User: The target is a DUF2171 domain-containing protein from a Caldilineaceae bacterium: MDTLDDGHSPSTLMESGILPIADPMVTGVRLQRGMLVLDQDELVVGHVAALVVTHNAHVTTHFLLHEEHQSHYRRCPVELIKAVVAGRIQLRIVREKVQNLPLWHSNE

The starting binder is an antibody Fv: VH: QVQLQQSGAELVRAGSSVKMSCKASGYTFKDSTVNWVKQRPGQGLEWIGYIILSKGLTSYNEKFKGKTTLTVDRSSSTAYMQLRSLTSEDAAVYFCARKDYSSRGGSYKYTESWGQGTTLTVSS VL: DIQMTQTTSSLSASLGDRVTISCRASQDVENQLNWYQQKPDGTVKLLIYYADKLASGVPSRFSGSGSGTDYSLTISNLEHEDIATYFCQQRYYPTKTFGGGTKLEIK

Predicted complex (target, then binder):
Amino acid sequence: MDTLDDGHSPSTLMESGILPIADPMVTGVRLQRGMLVLDQDELVVGHVAALVVTHNAHVTTHFLLHEEHQSHYRRCPVELIKAVVAGRIQLRIVREKVQNLPLWHSNE
Amino acid sequence: QVQLQQSGAELVRAGSSVKMSCKASGYTFKDSTVNWVKQRPGQGLEWIGYIILSKGLTSYNEKFKGKTTLTVDRSSSTAYMQLRSLTSEDAAVYFCARKDYSSRGGSYKYTESWGQGTTLTVSS
Amino acid sequence: DIQMTQTTSSLSASLGDRVTISCRASQDVENQLNWYQQKPDGTVKLLIYYADKLASGVPSRFSGSGSGTDYSLTISNLEHEDIATYFCQQRYYPTKTFGGGTKLEIK
């Protein structure tokens, strides 16, 4: 798995990662590749393509979001996760705001 | 323009099942979500659950999990709700509501359209 | 489940009046609070979403306010077409709970 470097600390792409305890609706949840991602209104955004985990593989900071009907990926900070219900991620933002998230590029 | 057409009124014997429909016409947004709502005579609104049209995935109010099944036929843009083991408590008007996202000129617009309701009467 | 309370079950007002309908949530719903209008013929439409955002096609004499657990719908300059029952609904928690409704009559 390639190491992702965002200019602050080294990170690794993983197929799963545990969210930090930050919100009662997301406490202790394990994120996995393939999970459906919904916006604030529970409308489809896309799915989790990978988890971005810090160098020692202990802290999940982002996930790579594969938007529905798109060929690119975006970096989504885990702080934007409102809840995980029935294996589905709900974001704190509406679908329109997802296009403001940074695109992810694999060493291009 | 979204138009929601719900199936007609039903008179059904207690103990049996009924399946009602909610069809969108005019266009389809594959990412739309259809919510279902119950209203007993003279009473308020009660949320049953939703189904994501493109995925067939559901979320239920726990009160209705043993009573209802939500499904979708994506080829016809039709959502269905089945109620089983009918009792007099199930006699109500049932609404569907389609939630969608619309973006025009860079502004986000949340839209919601309601069907006309399907009346269910339950006989002994 | 979150309980949504509309303490006033019915109210009566005159044309041109300003009325306020209250809705209290049993827990913080983070402004994910909708208001709906149900006309006497049974038709339902969305008026307000996210506590204070006006839905498309809804007259500006309708407004929403509040935060946390306390929310209000205000109708200014009442018109005859405003005869309806008004429901709040929270959508923050998984079960999207409605309030009991407030029936508005115009004398």
């Amino acid at each position: 798995m390639d190491t992702l470097d965002d200019g602050h600390s080294p990170s690794t792409l993983m197929e799963s990662g545990i969210l930090p305890i930050a919100d009662p609706m997301v406490t202790g949840v394990r994120l996995q590749r393939g999970m459906l991602v919904l916006d604030q209104d529970e409308l489809v955004v896309g799915h989790v393509a990978a988890l971005v985990v810090t160098h020692n593989a202990h802290v999940t900071t982002h996930f790579l979001l594969h938007e529905e009907h798109q060929s690119h990926y975006r970096r989504c900070p885990v702080e934007l996760i409102k809840a995980v219900v029935a294996g589905r991620i709900q974001l704190r933002i509406v679908r329109e705001k997802v296009q403001n998230l940074p695109l992810w590029h694999s060493n291009e | 323009q979204v138009q929601l057409q719900q199936s007609g009124a039903e008179l059904v014997r207690a103990g049996s099942s009924v399946k009602m429909s909610c069809k969108a016409s005019g266009y389809t947004f594959k990412d739309s979500t259809v919510n279902w709502v119950k209203q007993r005579p003279g009473q308020g609104l009660e949320w049953i659950g939703y189904i994501i049209l493109s995925k067939g995935l559901t979320s239920y109010n726990e009160k209705f999990k043993g009573k209802t099944t939500l499904t979708v036929d994506r080829s016809s843009s039709t959502a269905y709700m089945q109620l089983r083991s009918l009792t007099s408590e199930d006699a109500a008007v049932y609404f569907c509501a389609r939630k969608d996202y619309s973006s025009r000129g860079g502004s986000y617009k949340y839209t919601e359209s309601w069907g006309q309701g399907t009346t269910l009467t339950v006989s002994s | 489940d979150i309980q949504m309370t509309q303490t006033t079950s019915s109210l009566s007002a005159s044309l041109g009046d300003r009325v306020t309908i209250s809705c209290r949530a049993s827990q913080d719903v983070e402004n994910q609070l909708n208001w709906y209008q149900q006309k006497p013929d049974g038709t339902v439409k969305l008026l307000i979403y996210y506590a204070d955002k006006l839905a498309s096609g809804v007259p500006s004499r309708f407004s929403g306010s509040g935060s946390g657990t306390d929310y209000s719908l205000t109708i200014s300059n009442l018109e005859h077409e405003d005869i309806a029952t008004y429901f709040c609904q929270q959508r923050y928690y998984p079960t999207k709970t409605f309030g009991g409704g407030t029936k508005l009559e115009i004398k």

Where do they meet?

Expert: Around an acidic target loop carrying Asp39, Asp41 and Glu42, followed by hydrophobic Leu43 and Val44. Nearby strands contribute Lys82 and Arg88, and a helix adds Arg95 and Glu96. Every structure and binding outcome here is computed, not measured. Binder residues are marked VH or VL and numbered sequentially along each chain; unmarked residues are the target's.

User: What happens to binding with VH Tyr50 to Phe and VH Lys55 to Leu?

Expert: Predicted binding gets much weaker, with no reliable pose. VH Tyr50 hydrogen-bonds to Glu42, while VH Lys55 lies against Leu36 and Val44 and forms a salt bridge with Glu68. Losing the hydroxyl, the charge or both could be responsible.

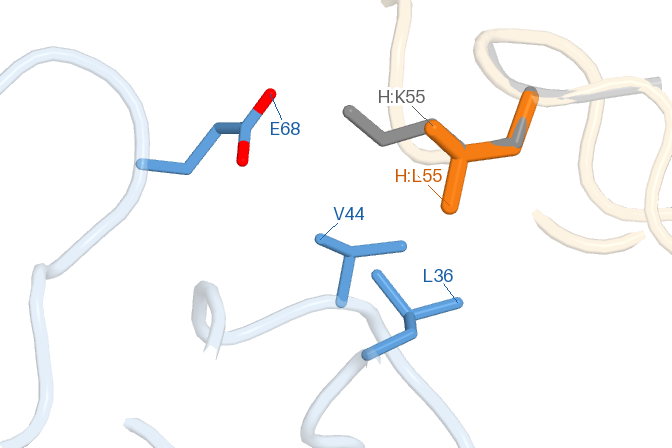
VH Lys55 to Leu, overlaid on the earlier pose, with the old side chain gray, the new one orange and target Leu36, Val44 and Glu68 blue. Throughout, dashed lines are the polar contacts of just the one model drawn; the discussion ignores those that don't recur across predictions.

User: Does VH Lys99 to Asn with VH Ser103 to Gly make a better binder than the incumbent?

Expert: No, a far poorer one is predicted, and its placement is uncertain. The original residues only graze Leu43 and Glu96, respectively, so their contacts don't explain the drop.

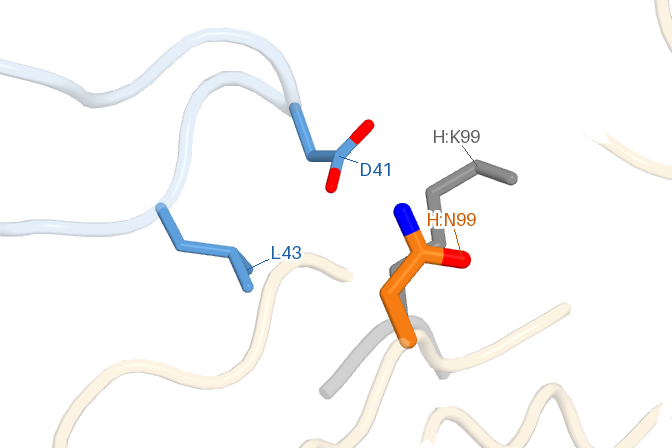
VH Lys99 to Asn, overlaid on the earlier pose, near target Asp41 and Leu43.

User: After VH Tyr101 to His and VH Tyr110 to Lys, is binding more or less avid?

Expert: Apparently neither; predicted binding is about unchanged. VH position 101 trades contact with Glu96 for Leu43, and the lysine turns a faint contact with Asp41 into a salt bridge. Pairing charges also costs them hydration, which may offset the gain.

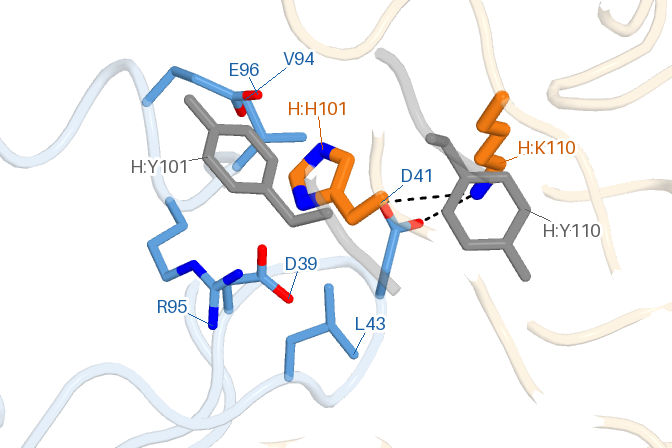
VH Tyr101 to His and VH Tyr110 to Lys, near target Asp41, Leu43 and Glu96.

User: Is VH Tyr101 to Met going to bind worse?

Expert: No, about equally, by prediction. The flexible methionine rests against Asp41 and Leu43 instead of Glu96, apparently an even exchange. The starting design remains the incumbent.

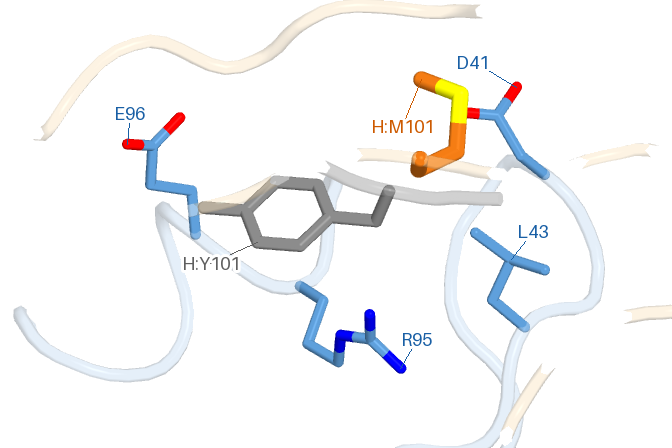
VH Tyr101 to Met, near target Asp41, Leu43 and Glu96.

User: I'm considering ordering VH Lys55 to Asn. Does it bind better or worse?

Expert: Much worse, in the prediction, with no dependable pose. Short, neutral asparagine cannot reproduce the salt bridge to Glu68 and offers less hydrocarbon to Leu36 and Val44. This lone edit suggests that lysine's reach, charge or both matter here.

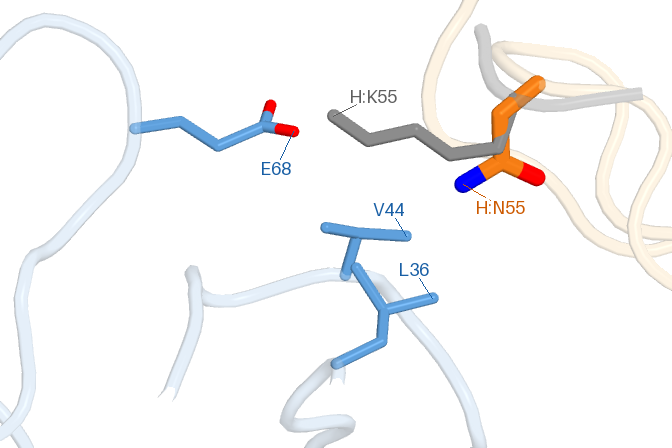
VH Lys55 to Asn, near target Leu36, Val44 and Glu68.

User: Would VH Tyr50 to Leu with VH Tyr108 to Phe raise or lower binding?

Expert: It is expected to lower it sharply, leaving the pose unresolved. The tyrosines hydrogen-bond to Glu42 and Asp41, respectively, and VH Tyr108 also lies against Val94 and Glu96. Neither new side chain can donate a hydrogen bond, a plausible handicap beside an acidic loop.

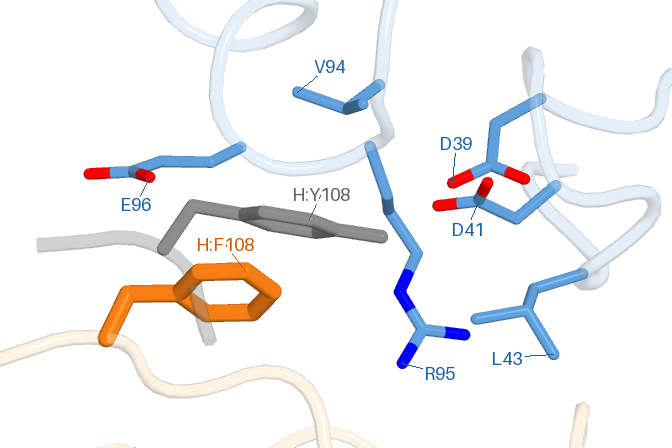
VH Tyr108 to Phe, overlaid on the earlier pose, near target Asp41, Val94 and Glu96.

User: What happens with VH Ile52 to Arg and VH Gly106 to Arg?

Expert: Modelled binding gets far weaker, and no clear pose emerges. VH Ile52 sits on hydrophobic Leu38 and Val44, where a long, charged side chain may fit badly. VH Gly106 only brushes Glu96, but replacing it could strain its loop.

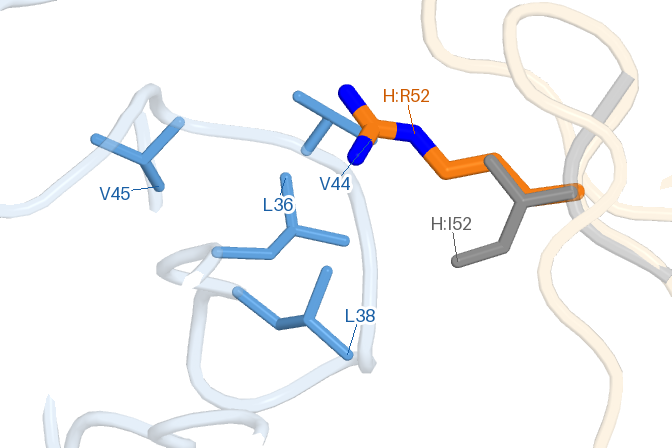
VH Ile52 to Arg, overlaid on the earlier pose, near target Leu36, Leu38 and Val44.

User: Is VH Tyr50 to Pro with VL Tyr50 to Trp better than the incumbent?

Expert: No, it is predicted to be much poorer, without a trustworthy pose. Proline gives up the hydrogen bond to Glu42 and may distort the backbone. VL Tyr50 fits against Gln40 and hydrogen-bonds to Asp41, whereas tryptophan is bulkier and lacks the hydroxyl. Either edit could be at fault.

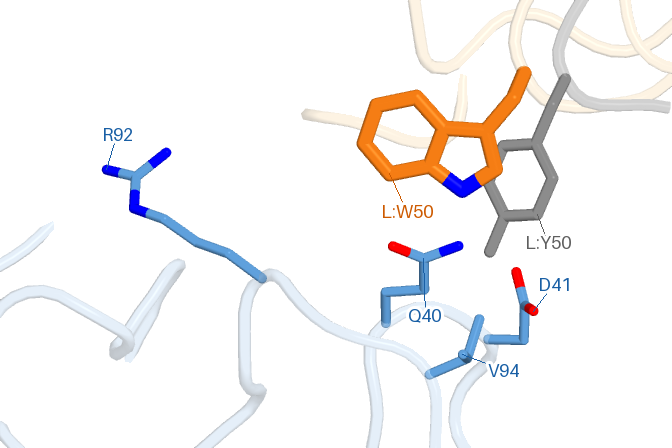
VL Tyr50 to Trp, near target Gln40, Asp41, Arg92 and Val94.

User: After VH Tyr101 to Ile, does the binder hold more or less tightly?

Expert: More tightly, the prediction suggests, making this the incumbent. Isoleucine settles against Asp41 and Leu43 instead of Glu96. Elsewhere, VH Ser103 meets Glu96 and VL Tyr50 gains a hydrogen bond to Gln40, while some packing on Leu38 and Val44 goes. Methionine reaches the same two residues without benefit, so isoleucine's stiffer, branched shape may be the difference.

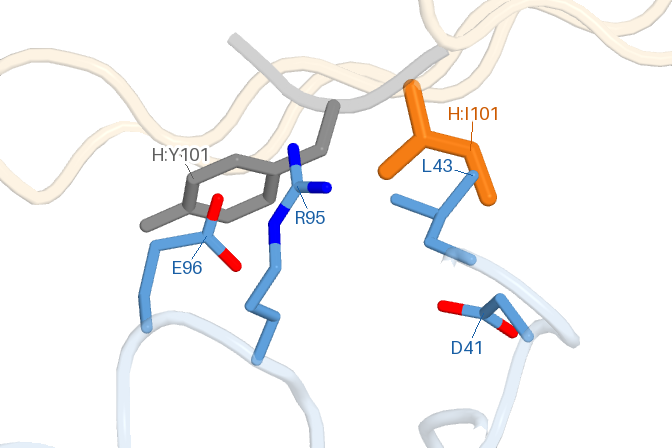
VH Tyr101 to Ile, near target Asp41, Leu43 and Glu96.

User: Is VH Lys99 to His going to bind worse?

Expert: Yes, far worse by prediction, with an uncertain pose. In the incumbent, VH Lys99 hydrogen-bonds to the backbone of Asp41. Histidine is shorter and mostly neutral, so it probably serves that acidic loop less well.

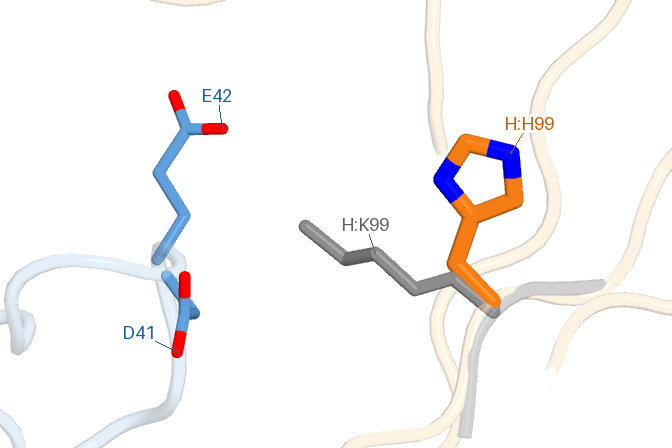
VH Lys99 to His, overlaid on the earlier pose, near target Asp41 and Glu42.

User: If I order VH Lys99 to Ala, should I expect better or worse binding?

Expert: Worse; computed binding drops steeply, and the complex is poorly defined. Alanine removes both the charge and the hydrogen bond to Asp41. Since a small residue also fails, the likely problem is losing lysine's long, charged arm rather than crowding.

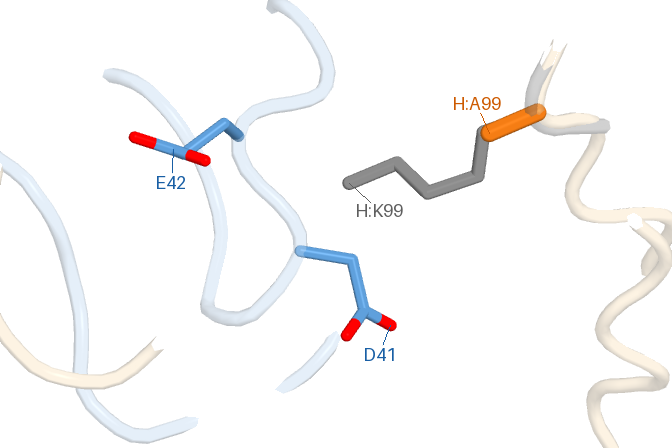
VH Lys99 to Ala, overlaid on the earlier pose, near target Asp41 and Glu42.

User: Would VH Tyr108 to Arg with VH Tyr110 to Ile raise or lower binding?

Expert: Raise it, according to the prediction, and both edits carry forward. Where tyrosine hydrogen-bonds to Asp41, VH Arg108 forms salt bridges with Asp39, Asp41 and Glu96 while keeping contact with Val94. VH Ile110 only skims Asp41, replacing a residue with no stable contact. VH Lys99 also gains a salt bridge to Glu42, though the hydrogen bonds from VH Tyr50 to Glu42 and VL Tyr50 to Gln40 disappear. Arginine's broad, charged tip among three acids is the likelier cause, but this trial doesn't separate the edits.

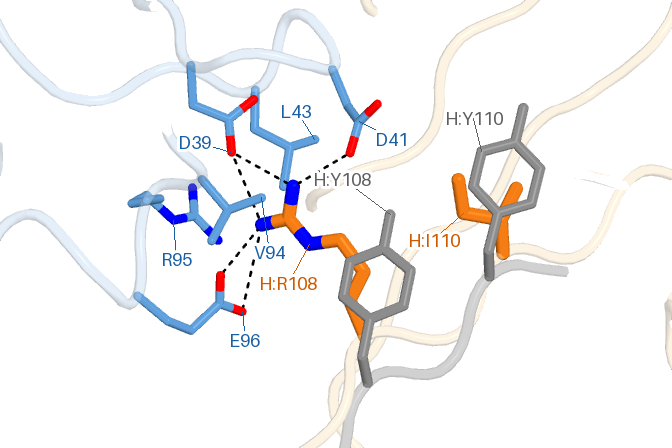
VH Tyr108 to Arg and VH Tyr110 to Ile, near target Asp39, Asp41, Val94 and Glu96.

User: What happens with VH Phe29 to Leu and VL Gln32 to Leu?

Expert: Predicted binding is roughly unchanged, so the incumbent stays. VH position 29 has no lasting target contact either way. VL Leu32 leans on Gln40, replacing faint contacts with Gln40, Asp41 and Lys82, while VH Lys99 loses its bridge to Glu42. The gains and losses may cancel.

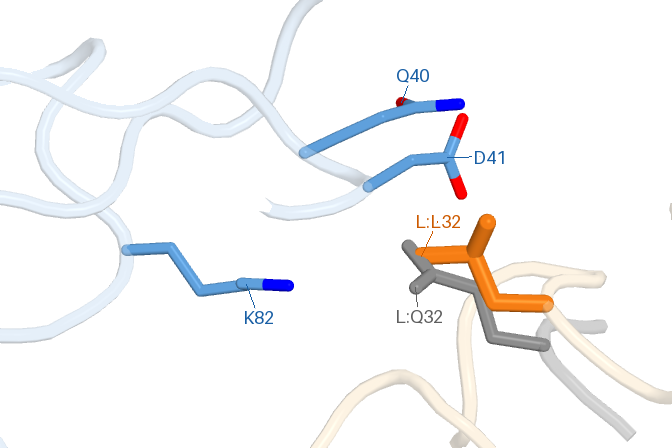
VL Gln32 to Leu, near target Gln40, Asp41 and Lys82.

User: Does VH Ile101 to Arg with VL Tyr92 to Lys make a better binder?

Expert: No, a much poorer one is predicted. VH Arg101 leaves Leu43 and bridges to Asp39, Asp41 and Glu96, but VH Arg108 already serves those acids, so the extra charge may be redundant. Meanwhile, VL Tyr92's packing on Met25 and Lys82 and hydrogen bonds with Lys82 and Arg92 give way to a glancing contact with like-charged Lys82. Either change could outweigh the new salt bridges.

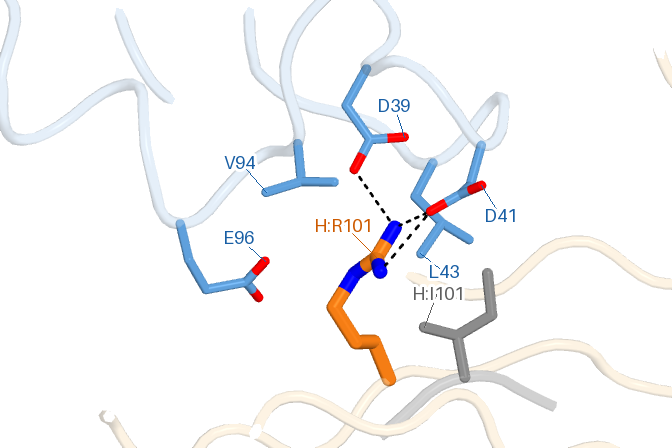
VH Ile101 to Arg, near target Asp39, Asp41, Leu43 and Glu96.

User: After VH Ile52 to Val and VH Arg108 to Met, is binding more or less avid?

Expert: Far less avid in the prediction, with no settled pose. VH Ile52 now only grazes Glu42 and Val44, so trimming it looks mild. Neutral methionine cannot replace arginine's salt bridges, making it the stronger suspect.

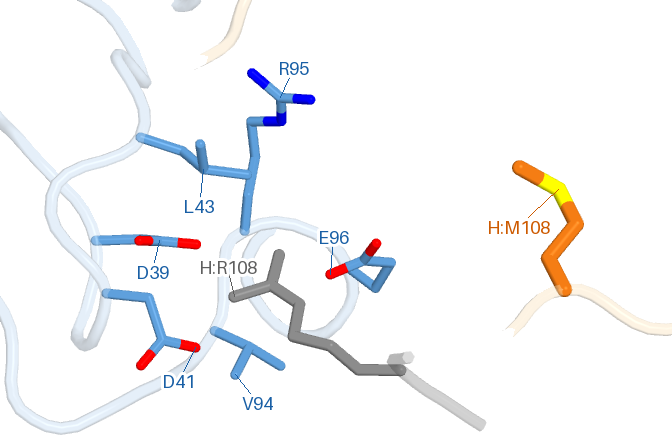
VH Arg108 to Met, overlaid on the earlier pose, near target Asp39, Asp41 and Glu96.

User: Is VH Thr28 to Ser with VH Thr58 to Pro going to bind worse?

Expert: No, better, as modelled, and both edits join the incumbent. VH position 28 makes no consistent contact before or after. VH Pro58 keeps threonine's backbone hydrogen bond to Arg88, and proline may steady that stretch of backbone. Elsewhere, VL Arg91 gains a salt bridge to Glu42 and VH Leu57 leaves Leu36. The edited residues' own contacts don't explain the gain, and neither can be credited alone.

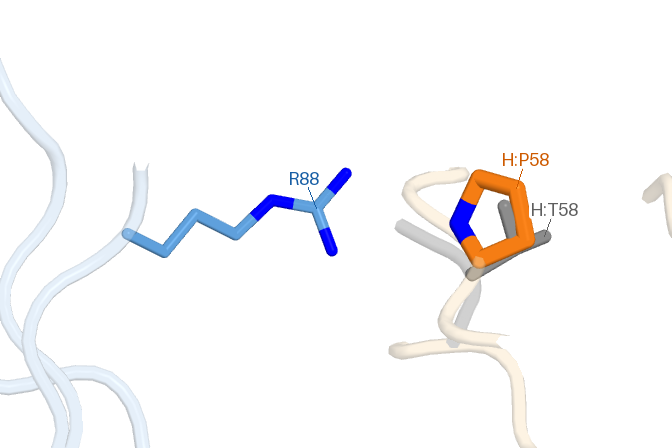
VH Thr58 to Pro, near target Arg88.

User: I'm weighing an order for VH Arg108 to Tyr with VL Gln32 to Arg. Does it bind better or worse?

Expert: Worse; predicted binding drops. The tyrosine lies against Leu43 and Val94 and hydrogen-bonds to Asp39 and the Arg95 backbone, but forfeits the salt bridges. VL Arg32 exchanges a hydrogen bond to Lys82 for one to Gln40 and a bridge to Asp41, while VH Lys99 loses its hold on Asp41 and Glu42. Relocating the positive charge apparently doesn't compensate.

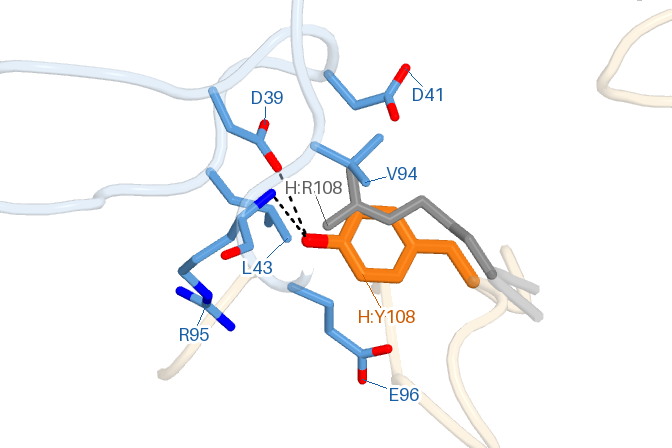
VH Arg108 to Tyr, near target Asp39, Asp41, Leu43, Val94 and Arg95.

User: Would VH Arg108 to Ser with VL Pro94 to Thr raise or lower binding?

Expert: It is expected to lower it greatly. Serine scarcely reaches Glu96, giving up the salt bridges and the Val94 contact. VL Thr94 touches Val85 just as proline does, which points toward the lost arginine, although a change in loop stiffness may contribute.

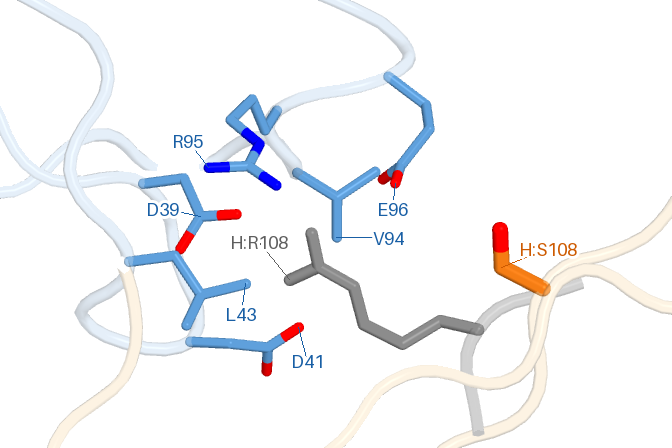
VH Arg108 to Ser, near target Asp39, Asp41, Val94 and Glu96.

User: Which design is best overall?

Expert: The incumbent, predicted to bind far better than the start. It carries VH Thr28 to Ser, VH Thr58 to Pro, VH Tyr101 to Ile, VH Tyr108 to Arg and VH Tyr110 to Ile.

Its sequence is: VH: QVQLQQSGAELVRAGSSVKMSCKASGYSFKDSTVNWVKQRPGQGLEWIGYIILSKGLPSYNEKFKGKTTLTVDRSSSTAYMQLRSLTSEDAAVYFCARKDISSRGGSRKITESWGQGTTLTVSS VL: DIQMTQTTSSLSASLGDRVTISCRASQDVENQLNWYQQKPDGTVKLLIYYADKLASGVPSRFSGSGSGTDYSLTISNLEHEDIATYFCQQRYYPTKTFGGGTKLEIK

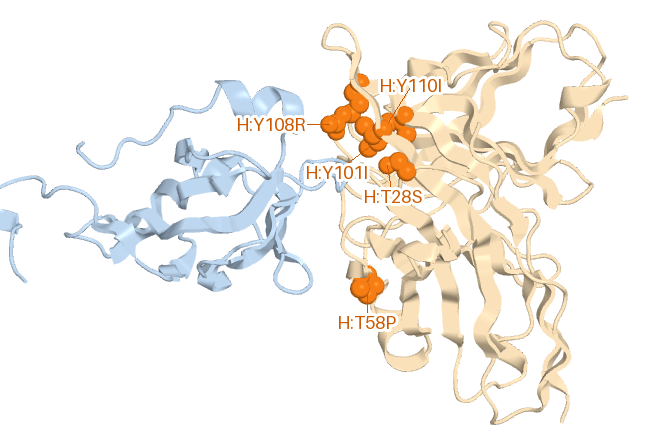
The final complex, with the target pale blue, the binder pale orange and side chains that differ from the start as orange spheres.

User: What does this target want from a binder?

Expert: The predictions favor long, positive side chains placed precisely against its acids: VH Arg108 among Asp39, Asp41 and Glu96, VH Lys55 at Glu68, and VH Lys99, VL Arg91 and VL Lys96 around Glu42. Single edits support the two VH lysines, while the case for VH Arg108 rests on consistent paired edits.

They also favor branched, hydrophobic isoleucine at VH position 101, against Asp41 and Leu43. With less certainty, they favor keeping tyrosine at position 50 of both chains and at VL position 92, a hydrophobic residue at VH position 52, and VH Pro58, facing Arg88, together with VH Ser28.

They disfavor shortening or neutralizing VH Lys55, VH Lys99 or VH Arg108, and adding positive charge indiscriminately, especially at hydrophobic contacts, beside the target's Lys82, or where its acids already have a partner.